# A nanobody against a bacterial cyclase

The starting design was a 122-residue nanobody whose three binding loops lay across helices, strands and a loop of its target, a bacterial cyclase.

Target sequence: MPTIFLQHRVADYESWRPAYDEDVERRSAAGLSEIGVFRKTGDENLVLLVWGAENVESFQAMLNSEDLKHKMQEAGVVSEPEIWIGEGL

Starting nanobody: DVQLVESGGGSVQAGGSLRLSCAASGRTGSLFIRAWFRQAPGKEREFVVAINLLLGTASYADSVKGRFTISVDNAKDTVYLQMNSLKPEDTAVYYCAAKGIWNTDPDDADYWGLGTQVTVSS

Here is the predicted structure of the unmutated complex.
Amino acid sequence: MPTIFLQHRVADYESWRPAYDEDVERRSAAGLSEIGVFRKTGDENLVLLVWGAENVESFQAMLNSEDLKHKMQEAGVVSEPEIWIGEGL
Amino acid sequence: DVQLVESGGGSVQAGGSLRLSCAASGRTGSLFIRAWFRQAPGKEREFVVAINLLLGTASYADSVKGRFTISVDNAKDTVYLQMNSLKPEDTAVYYCAAKGIWNTDPDDADYWGLGTQVTVSS
């Protein structure tokens, strides 16, 4: 099953986290399940999201949407997502 | 600290072919749009082709459709431009460009290469 590693910077983690949590239905509709949310040690506003993906194409379409871009920017995401997709071994 | 390095430019007679390469290095993990632009002397820089690495889709300027093909080697983080049926009008400096999907300006990019000269003689 594909695993998605998505990294972005947020302006303020405490403000961003509730907005992320509220957007769970978009992720579920794209076939994503949360594996974890991490902050980089020593860089508190650099966030790594780890998701299981039922369908990589659905994730790619979600990420390319204008509505998600708008929601991420409103939530305080200040960098474009950096993405790595892996296959579990 | 992203770097884009073009290669493969040169001189060719009309009707000939060239293949350009653009190797990307550095932190490119958000740069899902890769593109080629060109600039002839005395003209504005113009769009040639872009590929969305996230969707795998490409979009071409009308003037090059059917003659130019963009492709990707993901392992080398390198994009290629195969240019066939070249015309004197294709003579220009060709620039590799990269950007994130949030930069929707079709004439802009976040990073640019230094360019490679393509000369097509009659």

All structures and binding changes here were computed from predicted interfaces, not measured. Numbering is sequential along each chain and follows no antibody scheme.

In CDR1, Arg27 formed a salt bridge with target Glu82, while in CDR2, Leu54 and Leu55 rested against a target helix. In CDR3, Ile101 touched target Leu63, and Trp102 lay between a helix and the target loop spanning Val77 to Pro81. Each design modified the baseline, the best nanobody so far.

## The CDR3 tryptophan and the flanking loops

The first design changed Trp102 to Gln. The tryptophan had contacted target Lys69, Met72, Gln73, Val77 and Ser79 through Pro81. The predicted effect was strongly negative. No reliable pose emerged, probably because a small polar amide could not cover the same surface as an indole ring.

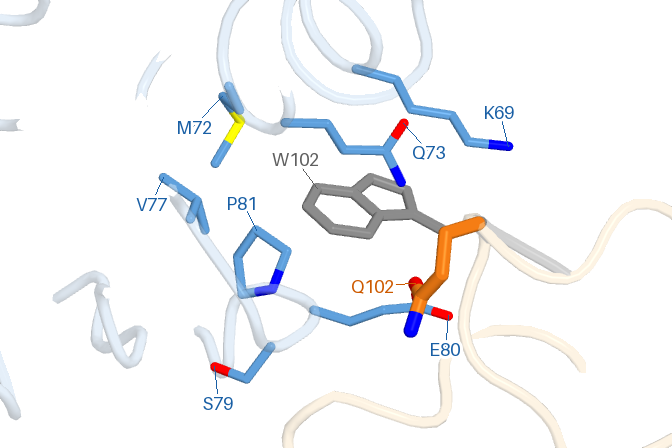
Trp102 to Gln overlaid on the earlier pose, with the old side chain gray, the new one orange and target residues, including Lys69, Met72 and Pro81, blue. Throughout, dashed lines are the polar contacts of just the one model drawn; some don't hold up in repeat predictions, and the text doesn't count them.

Arg27 to Thr was paired with Gly29 to Pro. Alongside the arginine's salt bridge, the glycine had made a backbone hydrogen bond to target Ile83. The pair had a negative predicted effect and left the pose uncertain. Threonine lacks a charge and proline a backbone NH, so either could have contributed.

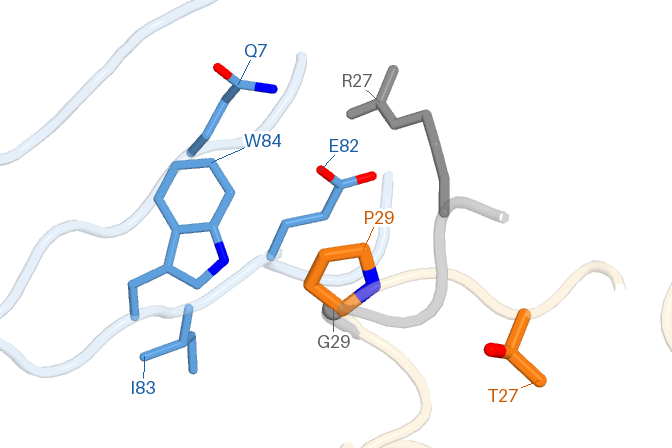
Arg27 to Thr and Gly29 to Pro near target Glu82 and Ile83.

Another design combined Leu55 to Tyr, beside target Asn64, with Trp102 to Lys, between the target's helix and loop. Its predicted effect was strongly negative, and the nanobody could not be placed reliably. Losing the indole was a likely cause, though not an isolated one.

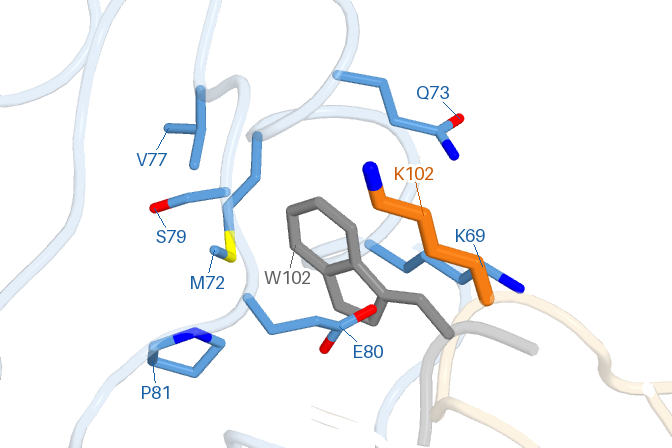
Trp102 to Lys among target Lys69, Met72, Val77 and Pro81.

Arg27 to Lys and Ser30 to Tyr altered the residues touching target Glu82 and Glu80, respectively. The prediction was sharply negative, with no dependable pose to explain it. Keeping a positive charge at position 27 was not enough in this combination.

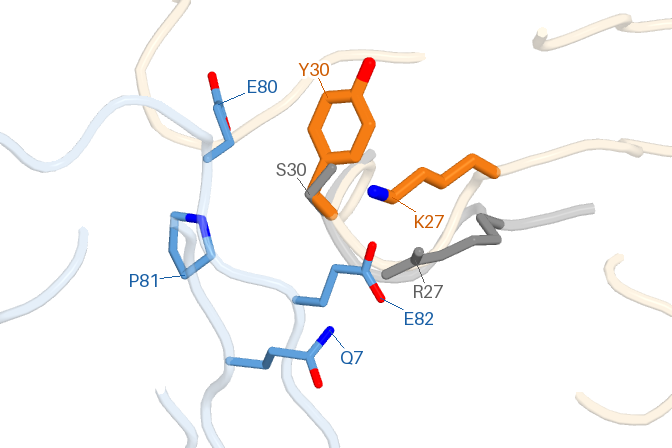
Arg27 to Lys and Ser30 to Tyr beside target Glu80 and Glu82.

Leu55 to Lys came with Asn103 to Ala. The leucine had rested on target Asn64, while the asparagine only grazed target Glu80. A large negative effect was predicted, and the binding geometry was unresolved. A charge near the helix's nonpolar residues may have been costly.

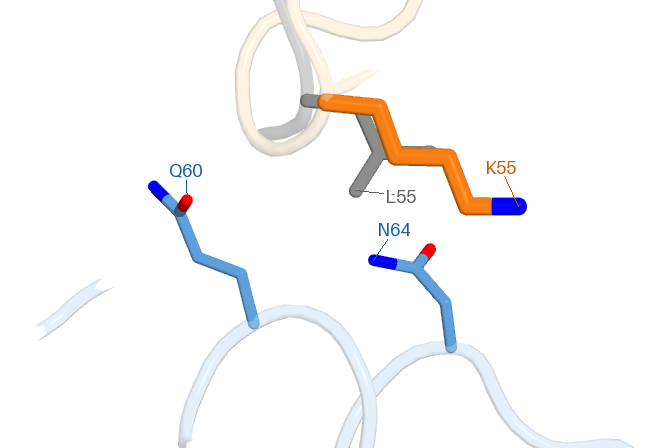
Leu55 to Lys near target Gln60 and Asn64.

## The helical face and its edges

Ser30 to Tyr was next combined with Leu55 to Phe, at the contacts with target Glu80 and Asn64. The predicted effect was positive, and both substitutions entered the baseline. Tyr30 still touched Glu80, while Phe55 lay across target Val56, Phe59, Gln60 and Leu63. Binder Leu54 shifted onto target Ile83 and Ile85, and binder Gly29 and Asn52 lost their hydrogen bonds to the target. Broader hydrophobic burial plausibly outweighed those losses, although neither substitution could take sole credit.

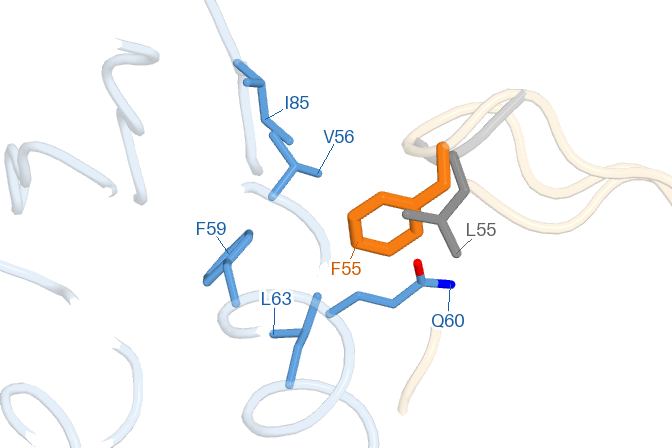
Leu55 to Phe, with the old binder overlaid on the new pose, near target Val56, Phe59 and Leu63.

Phe55 to Val replaced the ring lying on that helical patch. The predicted effect was strongly negative. No credible pose remained, suggesting that a hydrophobic side chain here also needed size and reach.

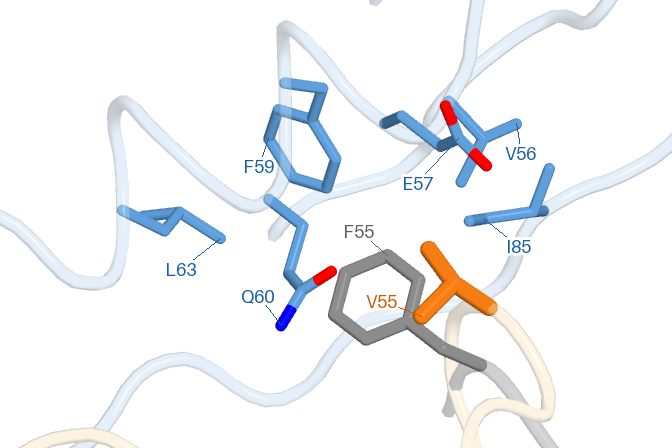
Phe55 to Val facing target Val56, Phe59, Gln60 and Leu63.

Thr104 to Ser changed a residue that only brushed target Glu66. The prediction was essentially neutral. Serine made the same glancing contact, so threonine's methyl group seemed to matter little.

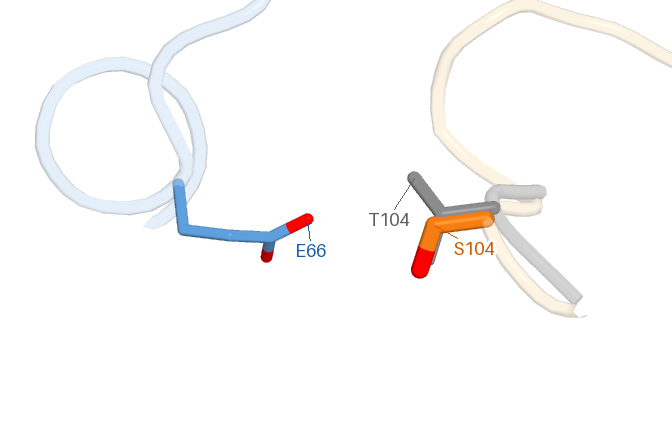
Thr104 to Ser beside target Glu66.

## The strand and the acidic rim

Phe32 to Trp accompanied Asp110 to His. The phenylalanine had touched target Glu82 and Ile83, and the aspartate sat near the similarly charged target Glu80. Together they had a negative predicted effect. Trp32 kept the Ile83 contact and hydrogen-bonded to the backbone of target Pro81, while His110 made no lasting contact. Binder Trp102 gained target Leu63 but lost Gln73 and Ser79, a shift that may have outweighed any relief of charge repulsion.

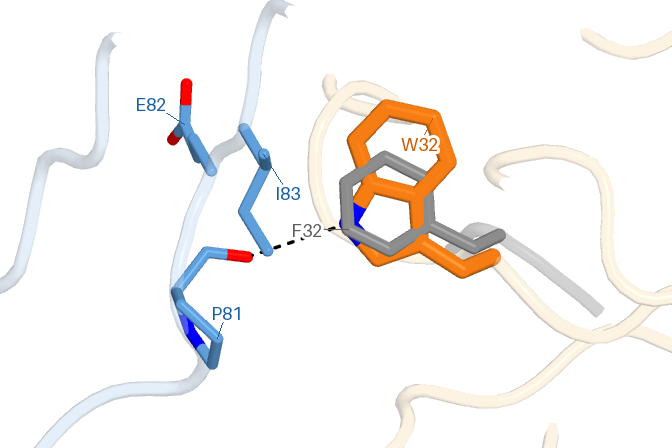
Phe32 to Trp near target Pro81, Glu82 and Ile83.

Arg27 to Tyr and Gly29 to Asn replaced the salt-bridging partner of target Glu82 and a residue that scarcely reached it. The predicted effect was positive, and both were carried forward. Both new residues lay against Glu82, Tyr27 also hydrogen-bonded to it, and binder Ile101 gained a contact with target Pro81. Packing combined with a neutral hydrogen bond could apparently stand in for the salt bridge.

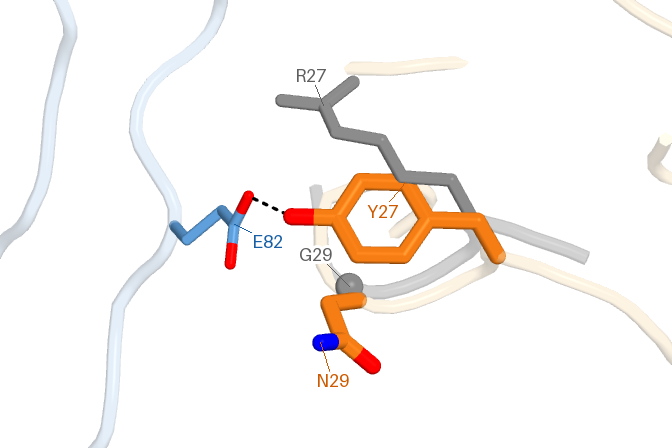
Arg27 to Tyr and Gly29 to Asn around target Glu82.

## The cleft between helix and loop, and its surroundings

Ile101 to Phe changed a residue that touched target Leu63 and Pro81 and made a backbone hydrogen bond to Glu80. A large positive effect was predicted, and this design became the baseline. Phe101 kept those contacts, reached target Lys69 and Met72, and added a backbone hydrogen bond to Lys69. Binder Thr57 and Trp102 gained hydrogen bonds to target Gln60 and Ser79, respectively, although binder Asn29 and Phe32 lost their packing. The broad ring probably filled the cleft more completely.

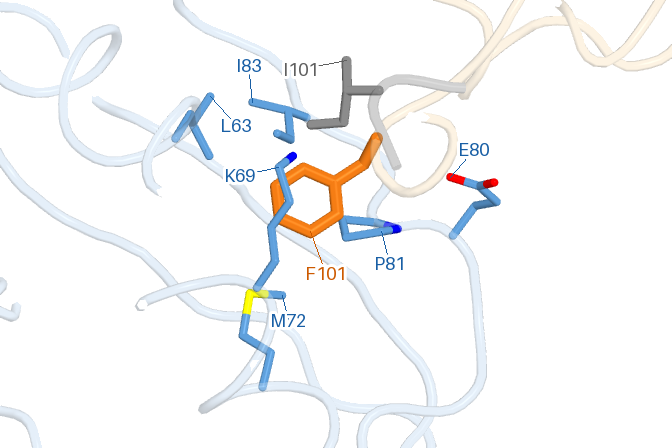
Ile101 to Phe among target Leu63, Lys69, Met72 and Pro81.

Tyr27 to Leu and Trp102 to Lys replaced a hydrogen-bonding partner of target Glu82 and the indole between helix and loop. The predicted effect was strongly negative, with no trustworthy pose. This matched the earlier designs lacking Trp102, though losing the tyrosine may have added to the cost.

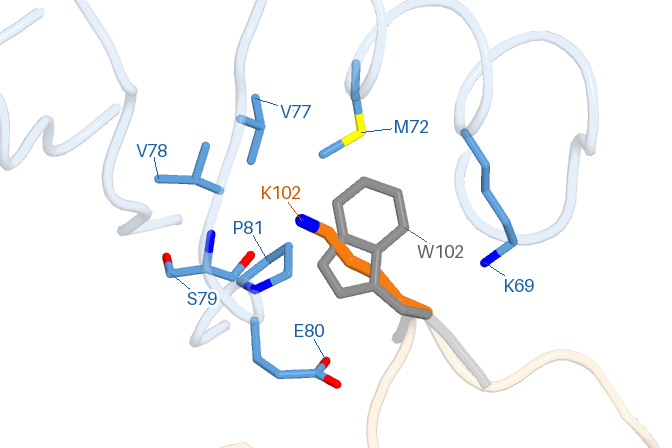
Trp102 to Lys overlaid on the earlier pose, near target Lys69, Met72 and Pro81.

Phe101 to Leu exchanged the ring spanning target Leu63, Lys69, Met72 and Pro81 for a branched chain. The prediction was markedly negative. Leucine retained only the Leu63 contact and the backbone bond to target Glu80. Like isoleucine, it seemed too small to bridge the cleft.

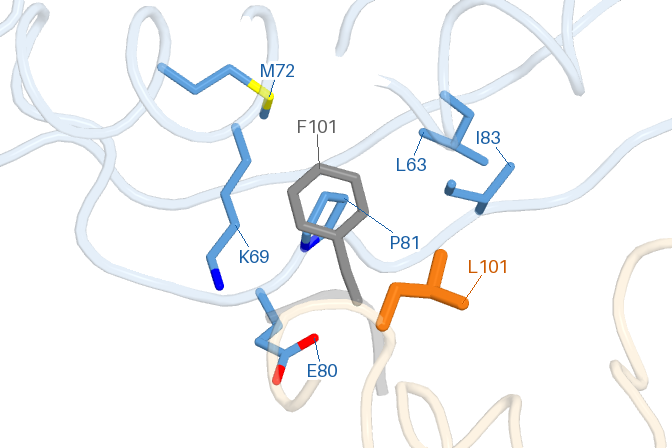
Phe101 to Leu among target Leu63, Lys69, Met72 and Pro81.

Leu54 to Val was combined with Thr57 to Tyr. The leucine had touched target Ile83, and the threonine had hydrogen-bonded to target Gln60. With a roughly neutral predicted effect, the pair was not adopted. Val54 touched target Ile83 and Ile85, and Tyr57 both bonded to and leaned on Gln60, so each apparently preserved its predecessor's role.

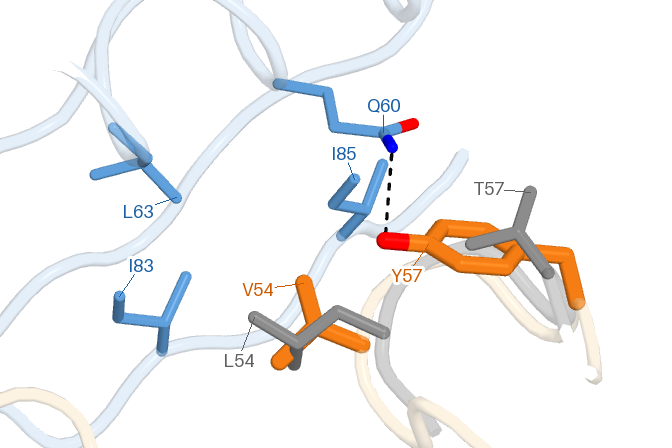
Leu54 to Val and Thr57 to Tyr near target Gln60, Ile83 and Ile85.

Phe101 to Arg replaced the ring in the cleft, between target Leu63 and Pro81, with a long, charged side chain. Its predicted effect was strongly negative. Arginine hydrogen-bonded to the backbone of target Leu63 and Ser65 but gave up Lys69, Met72 and Pro81. The polar bonds presumably could not repay the lost nonpolar packing.

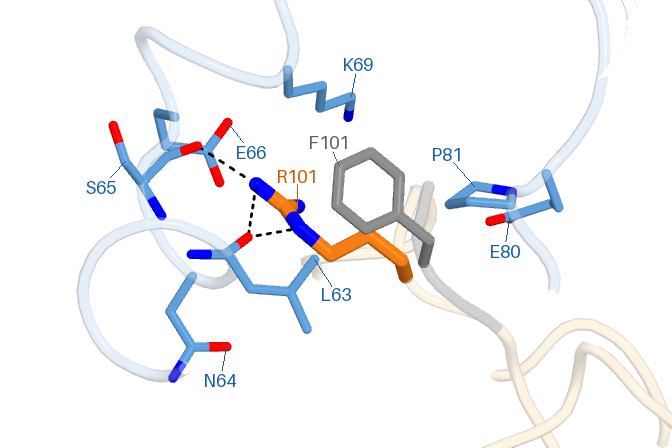
Phe101 to Arg near target Leu63, Asn64 and Ser65.

Tyr30 to Trp enlarged the ring resting on target Glu80. The prediction hardly moved, and the baseline kept tyrosine. Tryptophan made the same contact, suggesting that its extra surface found little to cover.

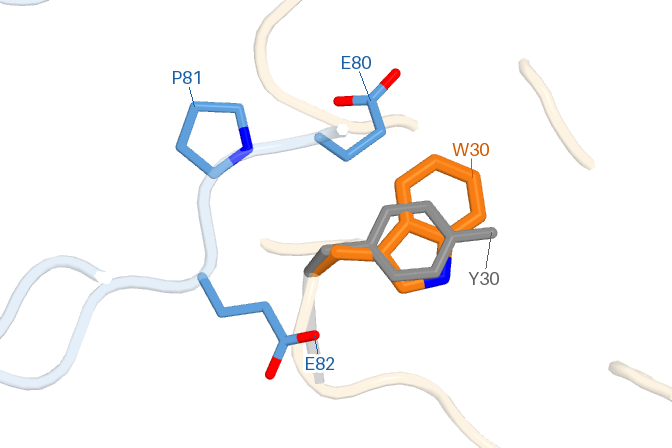
Tyr30 to Trp beside target Glu80, Pro81 and Glu82.

Leu54 to Phe and Phe55 to Lys changed the residues covering target Ile83, Ile85 and the helical patch around Phe59. The model predicted a large negative effect and gave no settled pose. Lysine likely suited that patch poorly, though crowding at position 54 could not be excluded.

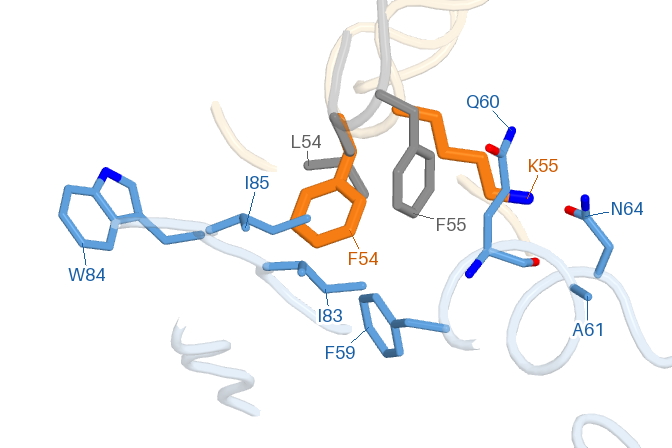
Leu54 to Phe and Phe55 to Lys overlaid on the earlier pose, near target Phe59, Ile83 and Ile85.

Gly100 to Asp added a side chain where the binder had only skimmed target Glu80. The predicted effect was strongly negative. With no reliable pose, the cause remained open: repulsion from Glu80, crowding and loss of glycine's backbone freedom were all plausible.

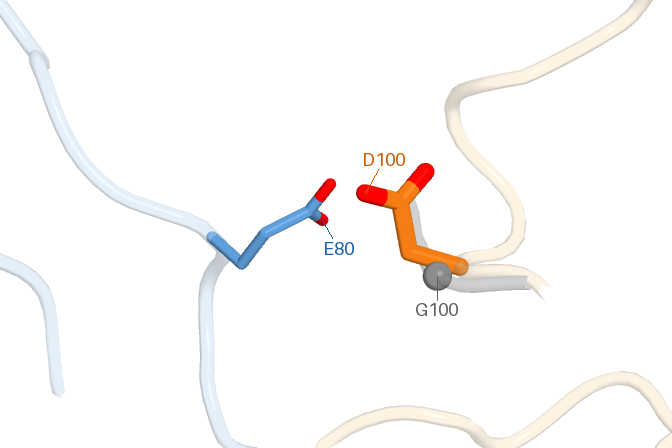
Gly100 to Asp overlaid on the earlier pose, beside target Glu80.

## The interface as a whole

The best design was the one that introduced Phe101, and it also carried Tyr27, Asn29, Tyr30 and Phe55. Its predicted binding was far better than that of the start, and its interface was modelled with confidence.

Final nanobody: DVQLVESGGGSVQAGGSLRLSCAASGYTNYLFIRAWFRQAPGKEREFVVAINLLFGTASYADSVKGRFTISVDNAKDTVYLQMNSLKPEDTAVYYCAAKGFWNTDPDDADYWGLGTQVTVSS

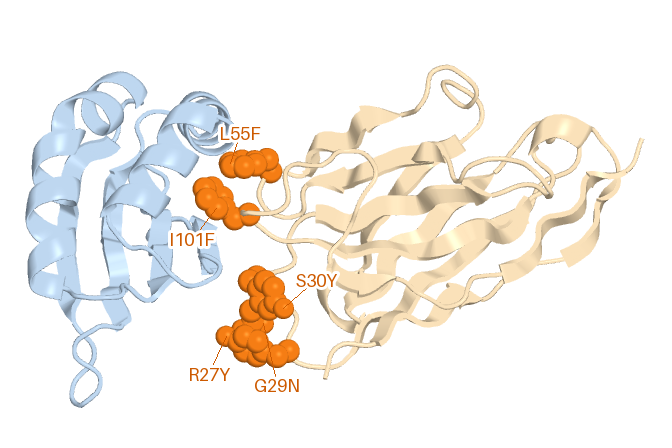
The final complex, with the target pale blue, the binder pale orange and side chains that differ from the start as orange spheres.

The predictions favored three aromatic anchors on the binder: Phe55 on the helical patch of target Val56, Phe59 and Leu63, and Phe101 and Trp102 side by side against target Lys69, Met72 and Pro81. At the acidic rim, they favored binder Tyr27, introduced together with Asn29, as a neutral hydrogen-bonding partner for target Glu82. They tolerated tyrosine or tryptophan at binder position 30, serine at 104, and valine at 54 paired with tyrosine at 57. They argued against replacing Trp102, putting smaller aliphatic or positively charged side chains at 55 or 101, and exchanging Gly100 for an aspartate beside target Glu80.